# Designing a minibinder against glutaredoxin

A phenylalanine in the C-terminal loop of glutaredoxin is the landmark of this site. Beside it, helices present hydrophobic side chains along with arginine, glutamate and lysine.

Target sequence: MKQALVYSNGSQECERAKMVLEACGQEVREFLLGADFSDRQFRAEFGSEAEYPQVAIGLNHRGTLKETLKFMSDTGMFV

Starting binder, 70 residues: MKEKYTKKEFIEEFKKHMKKKGVSSKIIDVFVKMIKEESNDIFDEEFISKNKSSDTIEIVFLLFFDSIQN

Predicted starting complex, target first:
Amino acid sequence: MKQALVYSNGSQECERAKMVLEACGQEVREFLLGADFSDRQFRAEFGSEAEYPQVAIGLNHRGTLKETLKFMSDTGMFV
Amino acid sequence: MKEKYTKKEFIEEFKKHMKKKGVSSKIIDVFVKMIKEESNDIFDEEFISKNKSSDTIEIVFLLFFDSIQN
Repeated sequence: MKQALVYSNGSQECERAKMVLEACGQEVREFLLGADFSDRQFRAEFGSEAEYPQVAIGLNHRGTLKETLKFMSDTGMFV
Repeated sequence: MKEKYTKKEFIEEFKKHMKKKGVSSKIIDVFVKMIKEESNDIFDEEFISKNKSSDTIEIVFLLFFDSIQN
């Protein structure tokens, strides 16, 4: 079973990321802002202008929800 | 291509096109849920003007329109 990581601030977009990844058979590990990491750590990892969520699929960072959905579409993960 | 879609019409056409592309019903249901969460005004002529919080829906529309054109 493939694992996906979601760095989440609890927003609707973060929940949508989890739902689509789970529907595609990913085991989602969610890291929650405030509980699991700070905004400072987020900015250090992903950049000062990074948006939530940030998603990795397997060992590869994919980016925001939009970037992740595009990657999933381009690589046939919805089929 | 239809000029305008009601939300209900868009959902039905989206489902048809995604099924033709081989997208699983589980994934289609997730996308349909996302569409249903959006307001009906995203299907009006003014959808584009100030939609900054709907990145997911933008991708859903792109998937749909690409499916129609291909």

Every structure and binding outcome here comes from computation, and none from experiment. Each step mutates the running best and is compared with it. Mutations always refer to the binder, and glutaredoxin's residues are marked as the target's.

At the start, the binder's Val23 and Ser24 sit in a loop against target Phe78. Its helix 2 runs across target Arg16, Met19, Val20 and Ala23, while helix 4 reaches target Glu13, Lys66 and Leu69.

## The contact faces of helices 2 and 4

Step 1, V23F/V30S/D55E, leaves predicted affinity about the same. Phe23 adds target Val79 to the loop's contacts, but the small, polar Ser30 gives up target Val20. Glu55 avoids the like charge of target Glu13 yet remains near target Glu51. Gains and losses may cancel, and the starting design stays the running best.

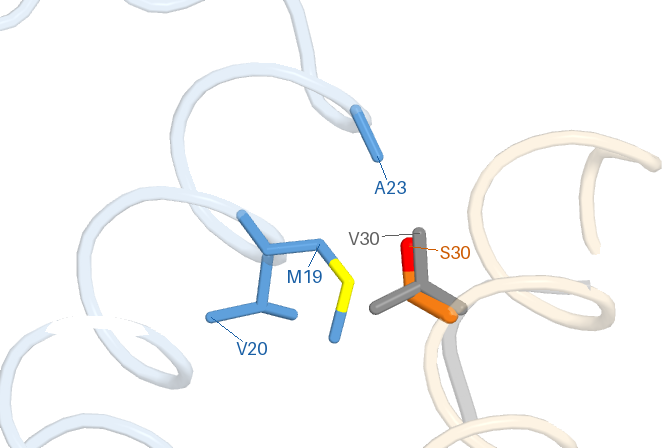
V30S beside target Met19, Val20 and Ala23, with the old side chain gray, the new one orange and target residues blue. Each close-up shows one of several predicted models, with close polar atoms joined by dashes; a bond that most other predictions lack is treated as absent in the text.

Step 2, G22W/M34D/T56W, brings a large predicted loss, with no reliable bound arrangement. Previously, Met34 rests against target Arg16, as does Thr56, which also hydrogen-bonds to target Glu13. Tryptophan may be too bulky in Thr56's place, though a charge at 34 or the loss of a flexible loop glycine could also contribute.

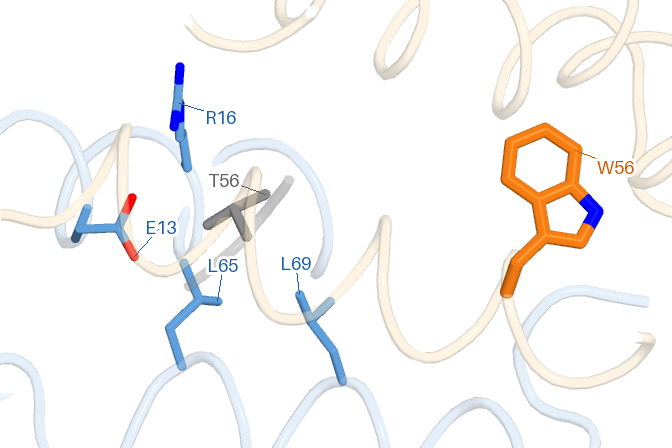
T56W overlaid on the earlier pose, with target Glu13, Arg16, Leu65 and Leu69.

Step 3 is M34F, and predicted affinity increases. Where methionine meets only target Arg16, the ring also covers target Met19 and Val20. Elsewhere, binder Thr56 gains a hydrogen bond to target Arg16, and binder Phe31 loses touch with target Val20. A broad, rigid side chain probably buries this hydrophobic patch more fully. M34F is carried forward.

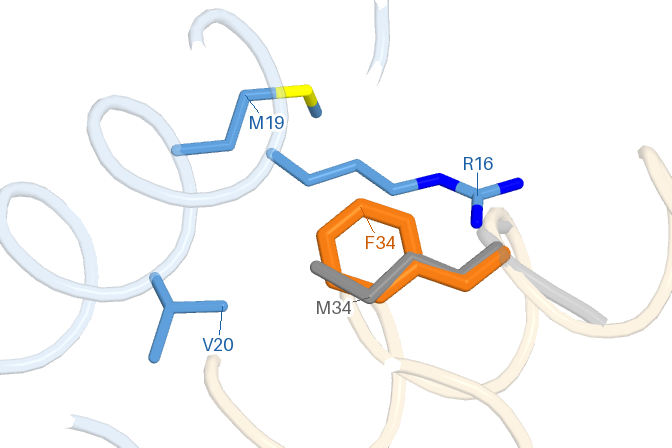
M34F with target Arg16, Met19 and Val20.

In step 4, V30A/I59P, predicted affinity falls sharply, and the binder cannot be placed with confidence. Val30 normally lies on target Met19 and Val20, and Ile59 on target Lys66 and Leu69. Alanine offers less surface, while proline lacks the backbone NH a helix needs and may distort helix 4.

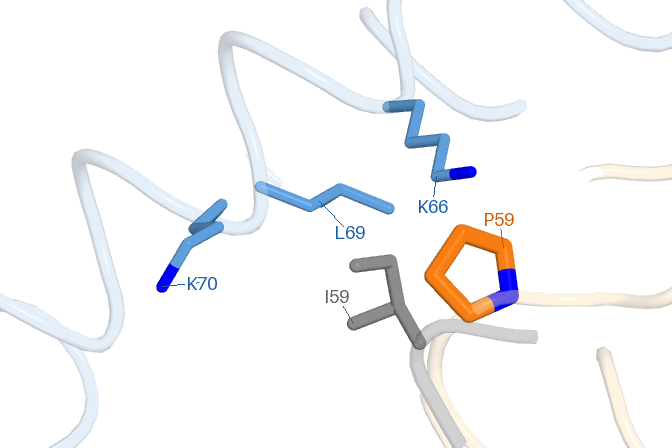
I59P superimposed on the earlier pose, near target Lys66, Leu69 and Lys70.

Step 5, V23I/I27L/F34L, is predicted to destabilize the complex. Ile23 and Leu27 keep their predecessors' partners, but Leu34 reaches only target Arg16, giving up target Met19 and Val20. That mirrors step 3 and suggests the ring matters, although the other mutations and some rearranged neighboring contacts may share the blame.

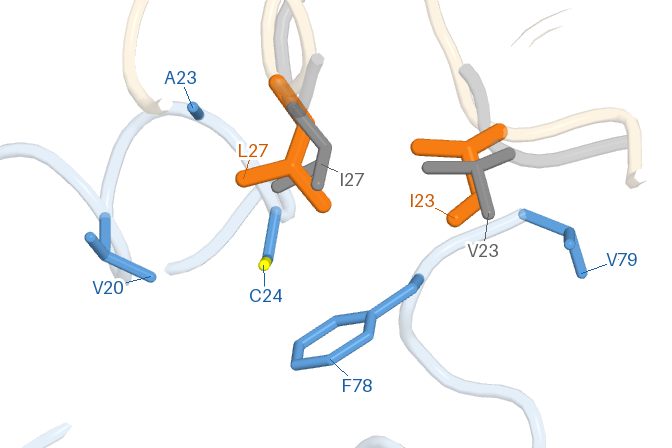
I27L and V23I among target Val20, Ala23, Cys24, Phe78 and Val79.

## The loops and the start of helix 2

With N40S in step 6, predicted affinity holds steady. Neither side chain at this loop position makes lasting contact with the target, and the mutation is not kept.

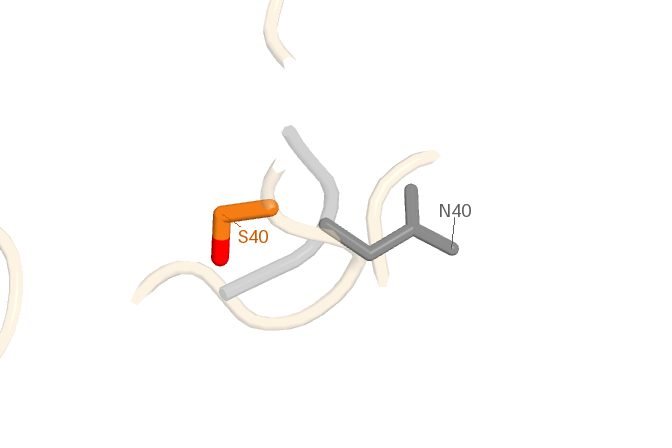
N40S, with no target residue near enough to draw.

Step 7, S24D, makes little predicted difference. Both residues form a main-chain hydrogen bond with the backbone of target Phe78, which presumably explains why the swap is tolerated. The running best retains serine.

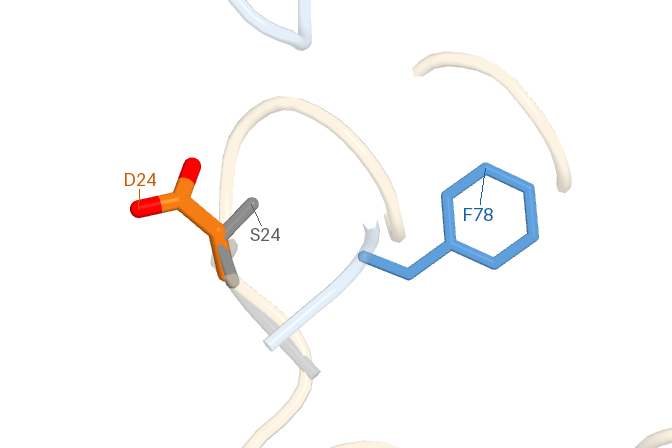
S24D next to target Phe78.

Step 8 combines K15I/I27V, and predicted affinity is essentially unchanged. Position 15, in helix 1, has no stable target contact either way. The shorter Val27 loses target Cys24 but holds target Ala23 and Phe78, so isoleucine's extra carbon seems dispensable. The running best stands.

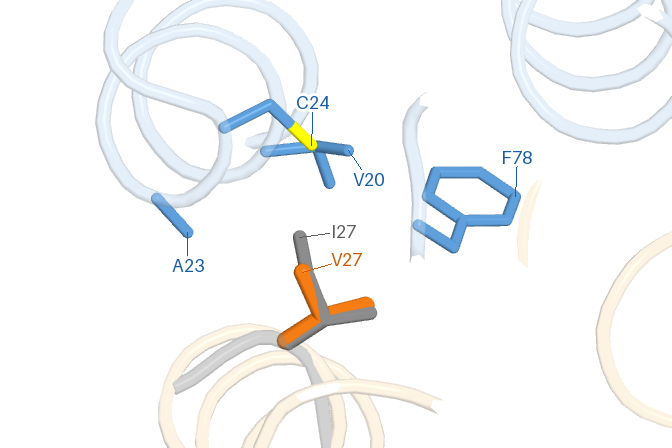
I27V with target Val20, Ala23, Cys24 and Phe78.

## The hydrophobic patch and its charged neighbors

Step 9, K26I/F31M/E38D, is predicted to destabilize the complex severely, leaving no trustworthy pose. In the running best, Lys26 leans on target Ala23, Phe31 meets target Phe78, and Glu38 forms a salt bridge with target Arg16. Losing the aromatic contact is a plausible cause, but the three effects cannot be separated.

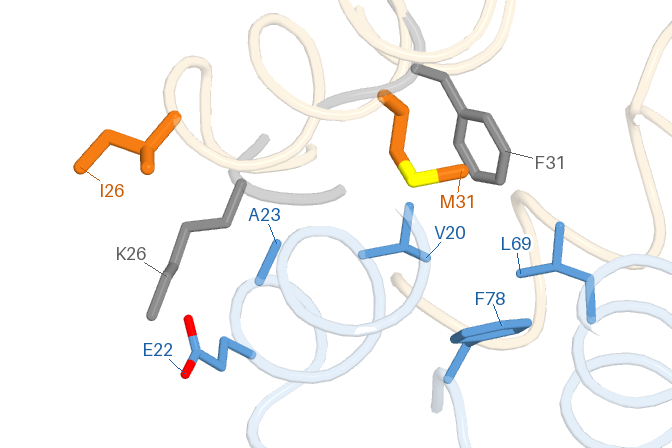
K26I and F31M with target Val20, Glu22, Ala23, Leu69 and Phe78.

For step 10, I27R/E37K/E58Y, predicted affinity decreases greatly, and no convincing complex emerges. Arginine brings charge to where Ile27 nestles among target Ala23, Cys24 and Phe78. Lys37 puts a like charge in place of a salt bridge to target Arg16, and Tyr58 cannot keep the bridge to target Lys66. Any of these could hurt.

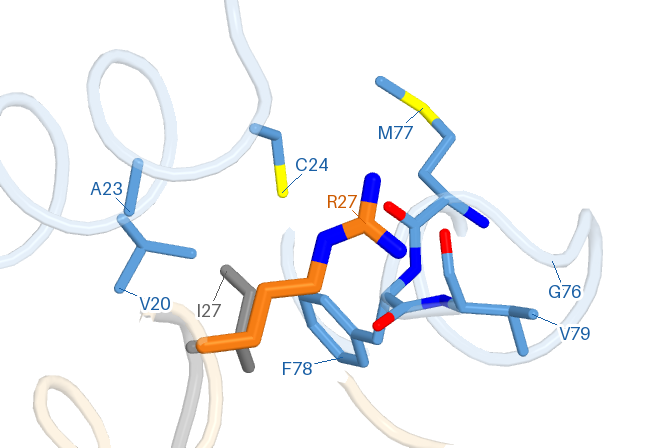
I27R overlaid on the earlier pose, with target Val20, Ala23, Cys24 and Gly76 through Val79.

Step 11 makes S24K/I27V/F65I, and predicted affinity rises. Lys24 preserves the backbone bond to target Phe78, adds a hydrogen bond to the backbone of target Met77, and lies along target Phe78 and Val79. Val27 again lets go of target Cys24, while position 65 in helix 4 has no consistent target contact. Binder Ser54 also replaces Thr56 as a hydrogen-bond partner of target Arg16.

Lysine's long aliphatic stem and polar tip seem well suited to the target's terminal loop, making it the likeliest contributor, though it is not tested alone. All three mutations join the running best.

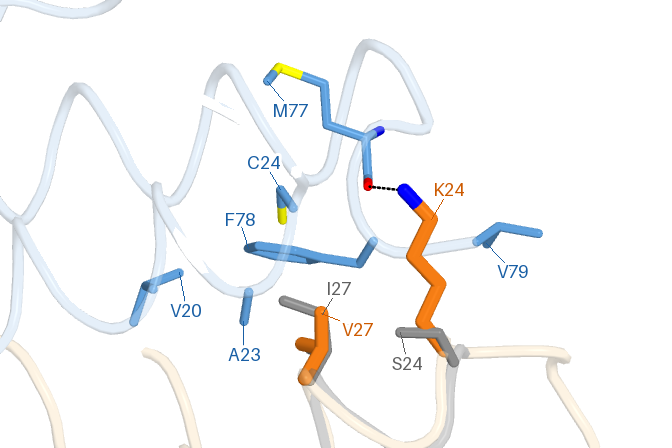
S24K and I27V with target Val20, Ala23, Cys24, Met77, Phe78 and Val79.

Step 12, E38V/L62E, is predicted to stabilize the complex. Val38 surrenders the loop's salt bridge to target Arg16, while Glu62 in helix 4 forms one with target Lys70, where leucine has no regular partner. Target Arg16 still pairs with binder Glu37 and regains its hydrogen bond to binder Thr56. Engaging another positive residue may be worth more than doubling up on the arginine. Both mutations are kept.

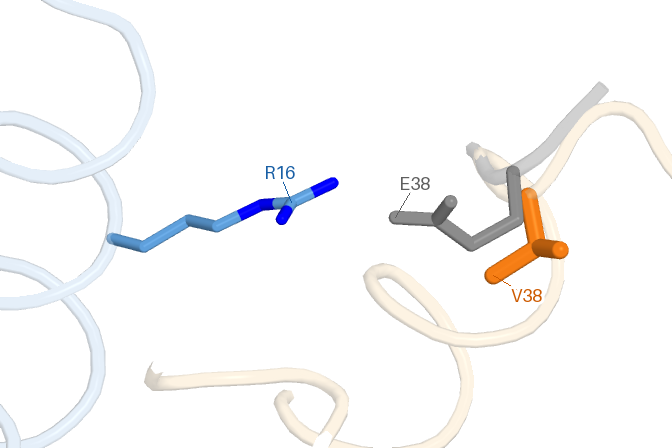
E38V beside target Arg16.

## Around target Phe78 and Arg16

Step 13, V23A, gives a predicted loss. Valine sits against target Phe78, whereas alanine only grazes that ring and target Val79. Since this is the only mutation, it is good evidence that the loop needs more hydrophobic bulk here than a methyl group.

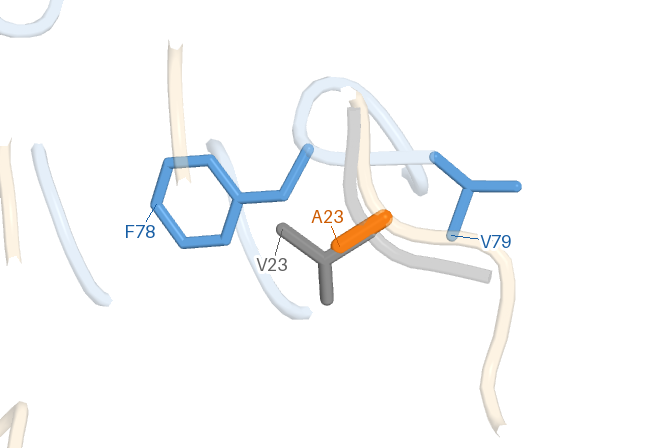
V23A with target Phe78 and Val79.

In step 14, F31N/K33N/F34E, predicted affinity falls steeply, and the binder's placement becomes uncertain. The original side chains together cover target Arg16, Met19, Val20 and Phe78. Smaller polar replacements probably strip helix 2 of its hydrophobic face, and any attraction between Glu34 and target Arg16 appears insufficient to compensate.

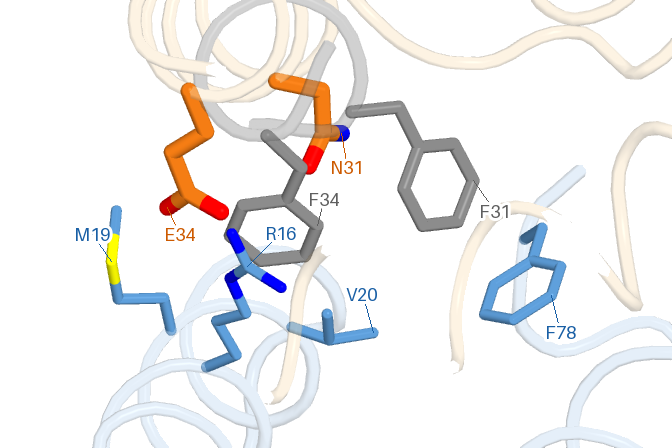
F34E and F31N superimposed on the earlier pose, with target Arg16, Met19, Val20 and Phe78.

Step 15, V23A/I57L/F61I, produces a large predicted loss. Ala23 again falls short of firm contact with target Phe78, and this time the binder shifts. In helix 4, Leu57 now meets target Phe78 and Ile61 meets target Leu69, but Phe34 loses target Val20, and hydrogen bonds from Ser54 and Asp55 to target Arg16 and Glu13 disappear. The loss exceeds that of V23A alone, suggesting that the helix 4 mutations favor a poorer fit despite their new contacts.

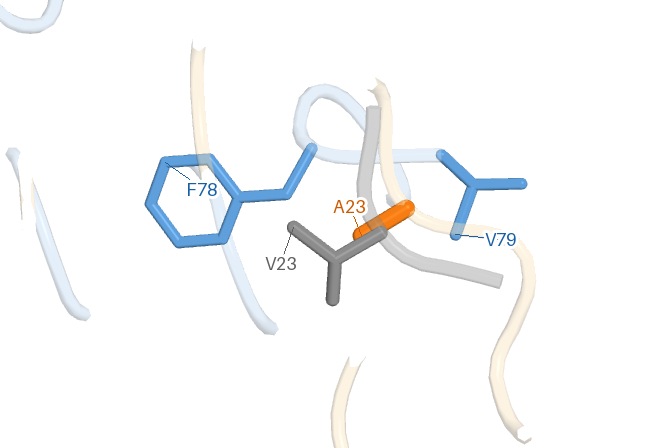
V23A in this variant, beside target Phe78 and Val79.

With V27F/F31Q/E37S in step 16, predicted affinity decreases sharply, and no dependable pose remains. Phenylalanine may crowd the space Val27 occupies by target Ala23 and Phe78. Gln31 replaces a ring that touches target Val20 and Phe78, and Ser37 cannot form glutamate's salt bridge with target Arg16.

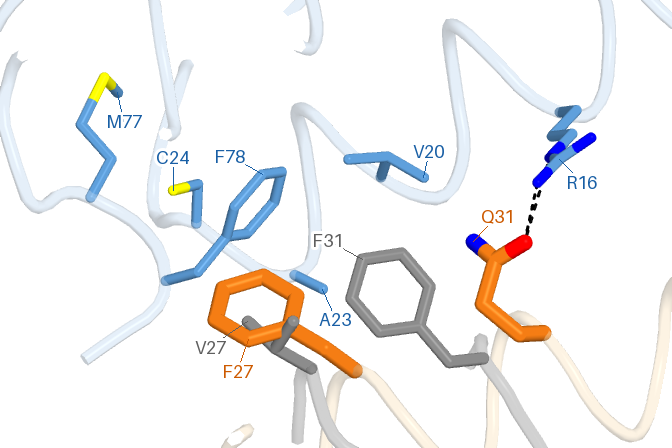
V27F and F31Q with target Arg16, Val20, Ala23, Cys24, Met77 and Phe78.

Step 17, G22F/K24V/T56Y, is predicted to destabilize the complex greatly, with the binding geometry unresolved. Valine lacks Lys24's reach toward target Met77, and tyrosine probably cannot fit Thr56's hydrogen-bond network with target Glu13 and Arg16. As in step 2, large rings enter at 22 and 56 together, so neither position can be singled out.

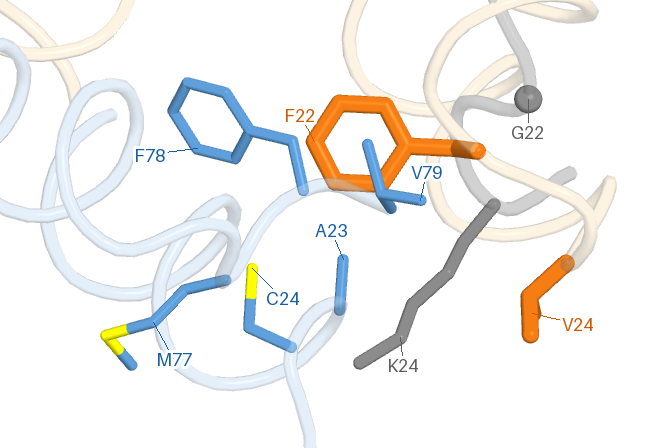
K24V and G22F overlaid on the earlier pose, with target Ala23, Cys24, Met77, Phe78 and Val79.

## The interface as a whole

The overall best is the design from step 12, carrying S24K/I27V/M34F/E38V/L62E/F65I. Its modelled interface is confident, and it shows a large predicted gain over the start.

Final sequence: MKEKYTKKEFIEEFKKHMKKKGVKSKVIDVFVKFIKEVSNDIFDEEFISKNKSSDTIEIVFELFIDSIQN

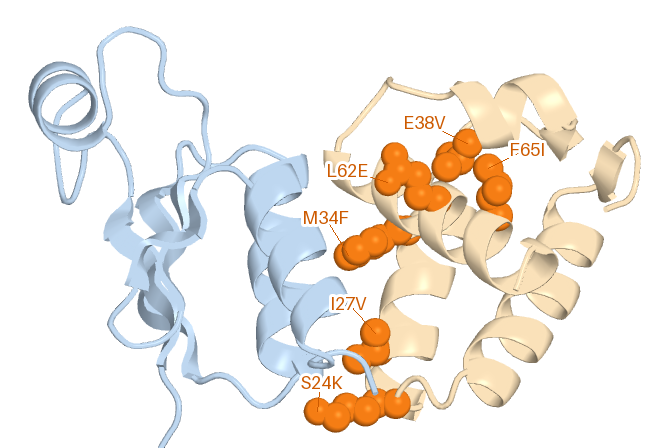
The final complex, with the target pale blue, the binder pale orange and side chains that differ from the start as orange spheres.

The predictions favor surrounding target Phe78 with hydrophobic binder residues: at least valine's bulk at 23, a modest aliphatic side chain at 27, and phenylalanine at 31. Position 24 supplies a backbone hydrogen bond, with lysine adding further contact. Along helix 2, Val30 and especially an aromatic ring at 34 cover target Met19 and Val20.

On the polar side, they favor the binder's small Ser54 and Thr56 near target Arg16, with Thr56 also bonding to target Glu13, and glutamates at 37, 58 and 62 facing target Arg16, Lys66 and Lys70, respectively. The changes to avoid, mostly inferred from combined mutations, are alanine at 23, charged or polar residues at 27, 31 and 34, large rings at 22, 27 and 56, a positive charge at 37, and proline within helix 4.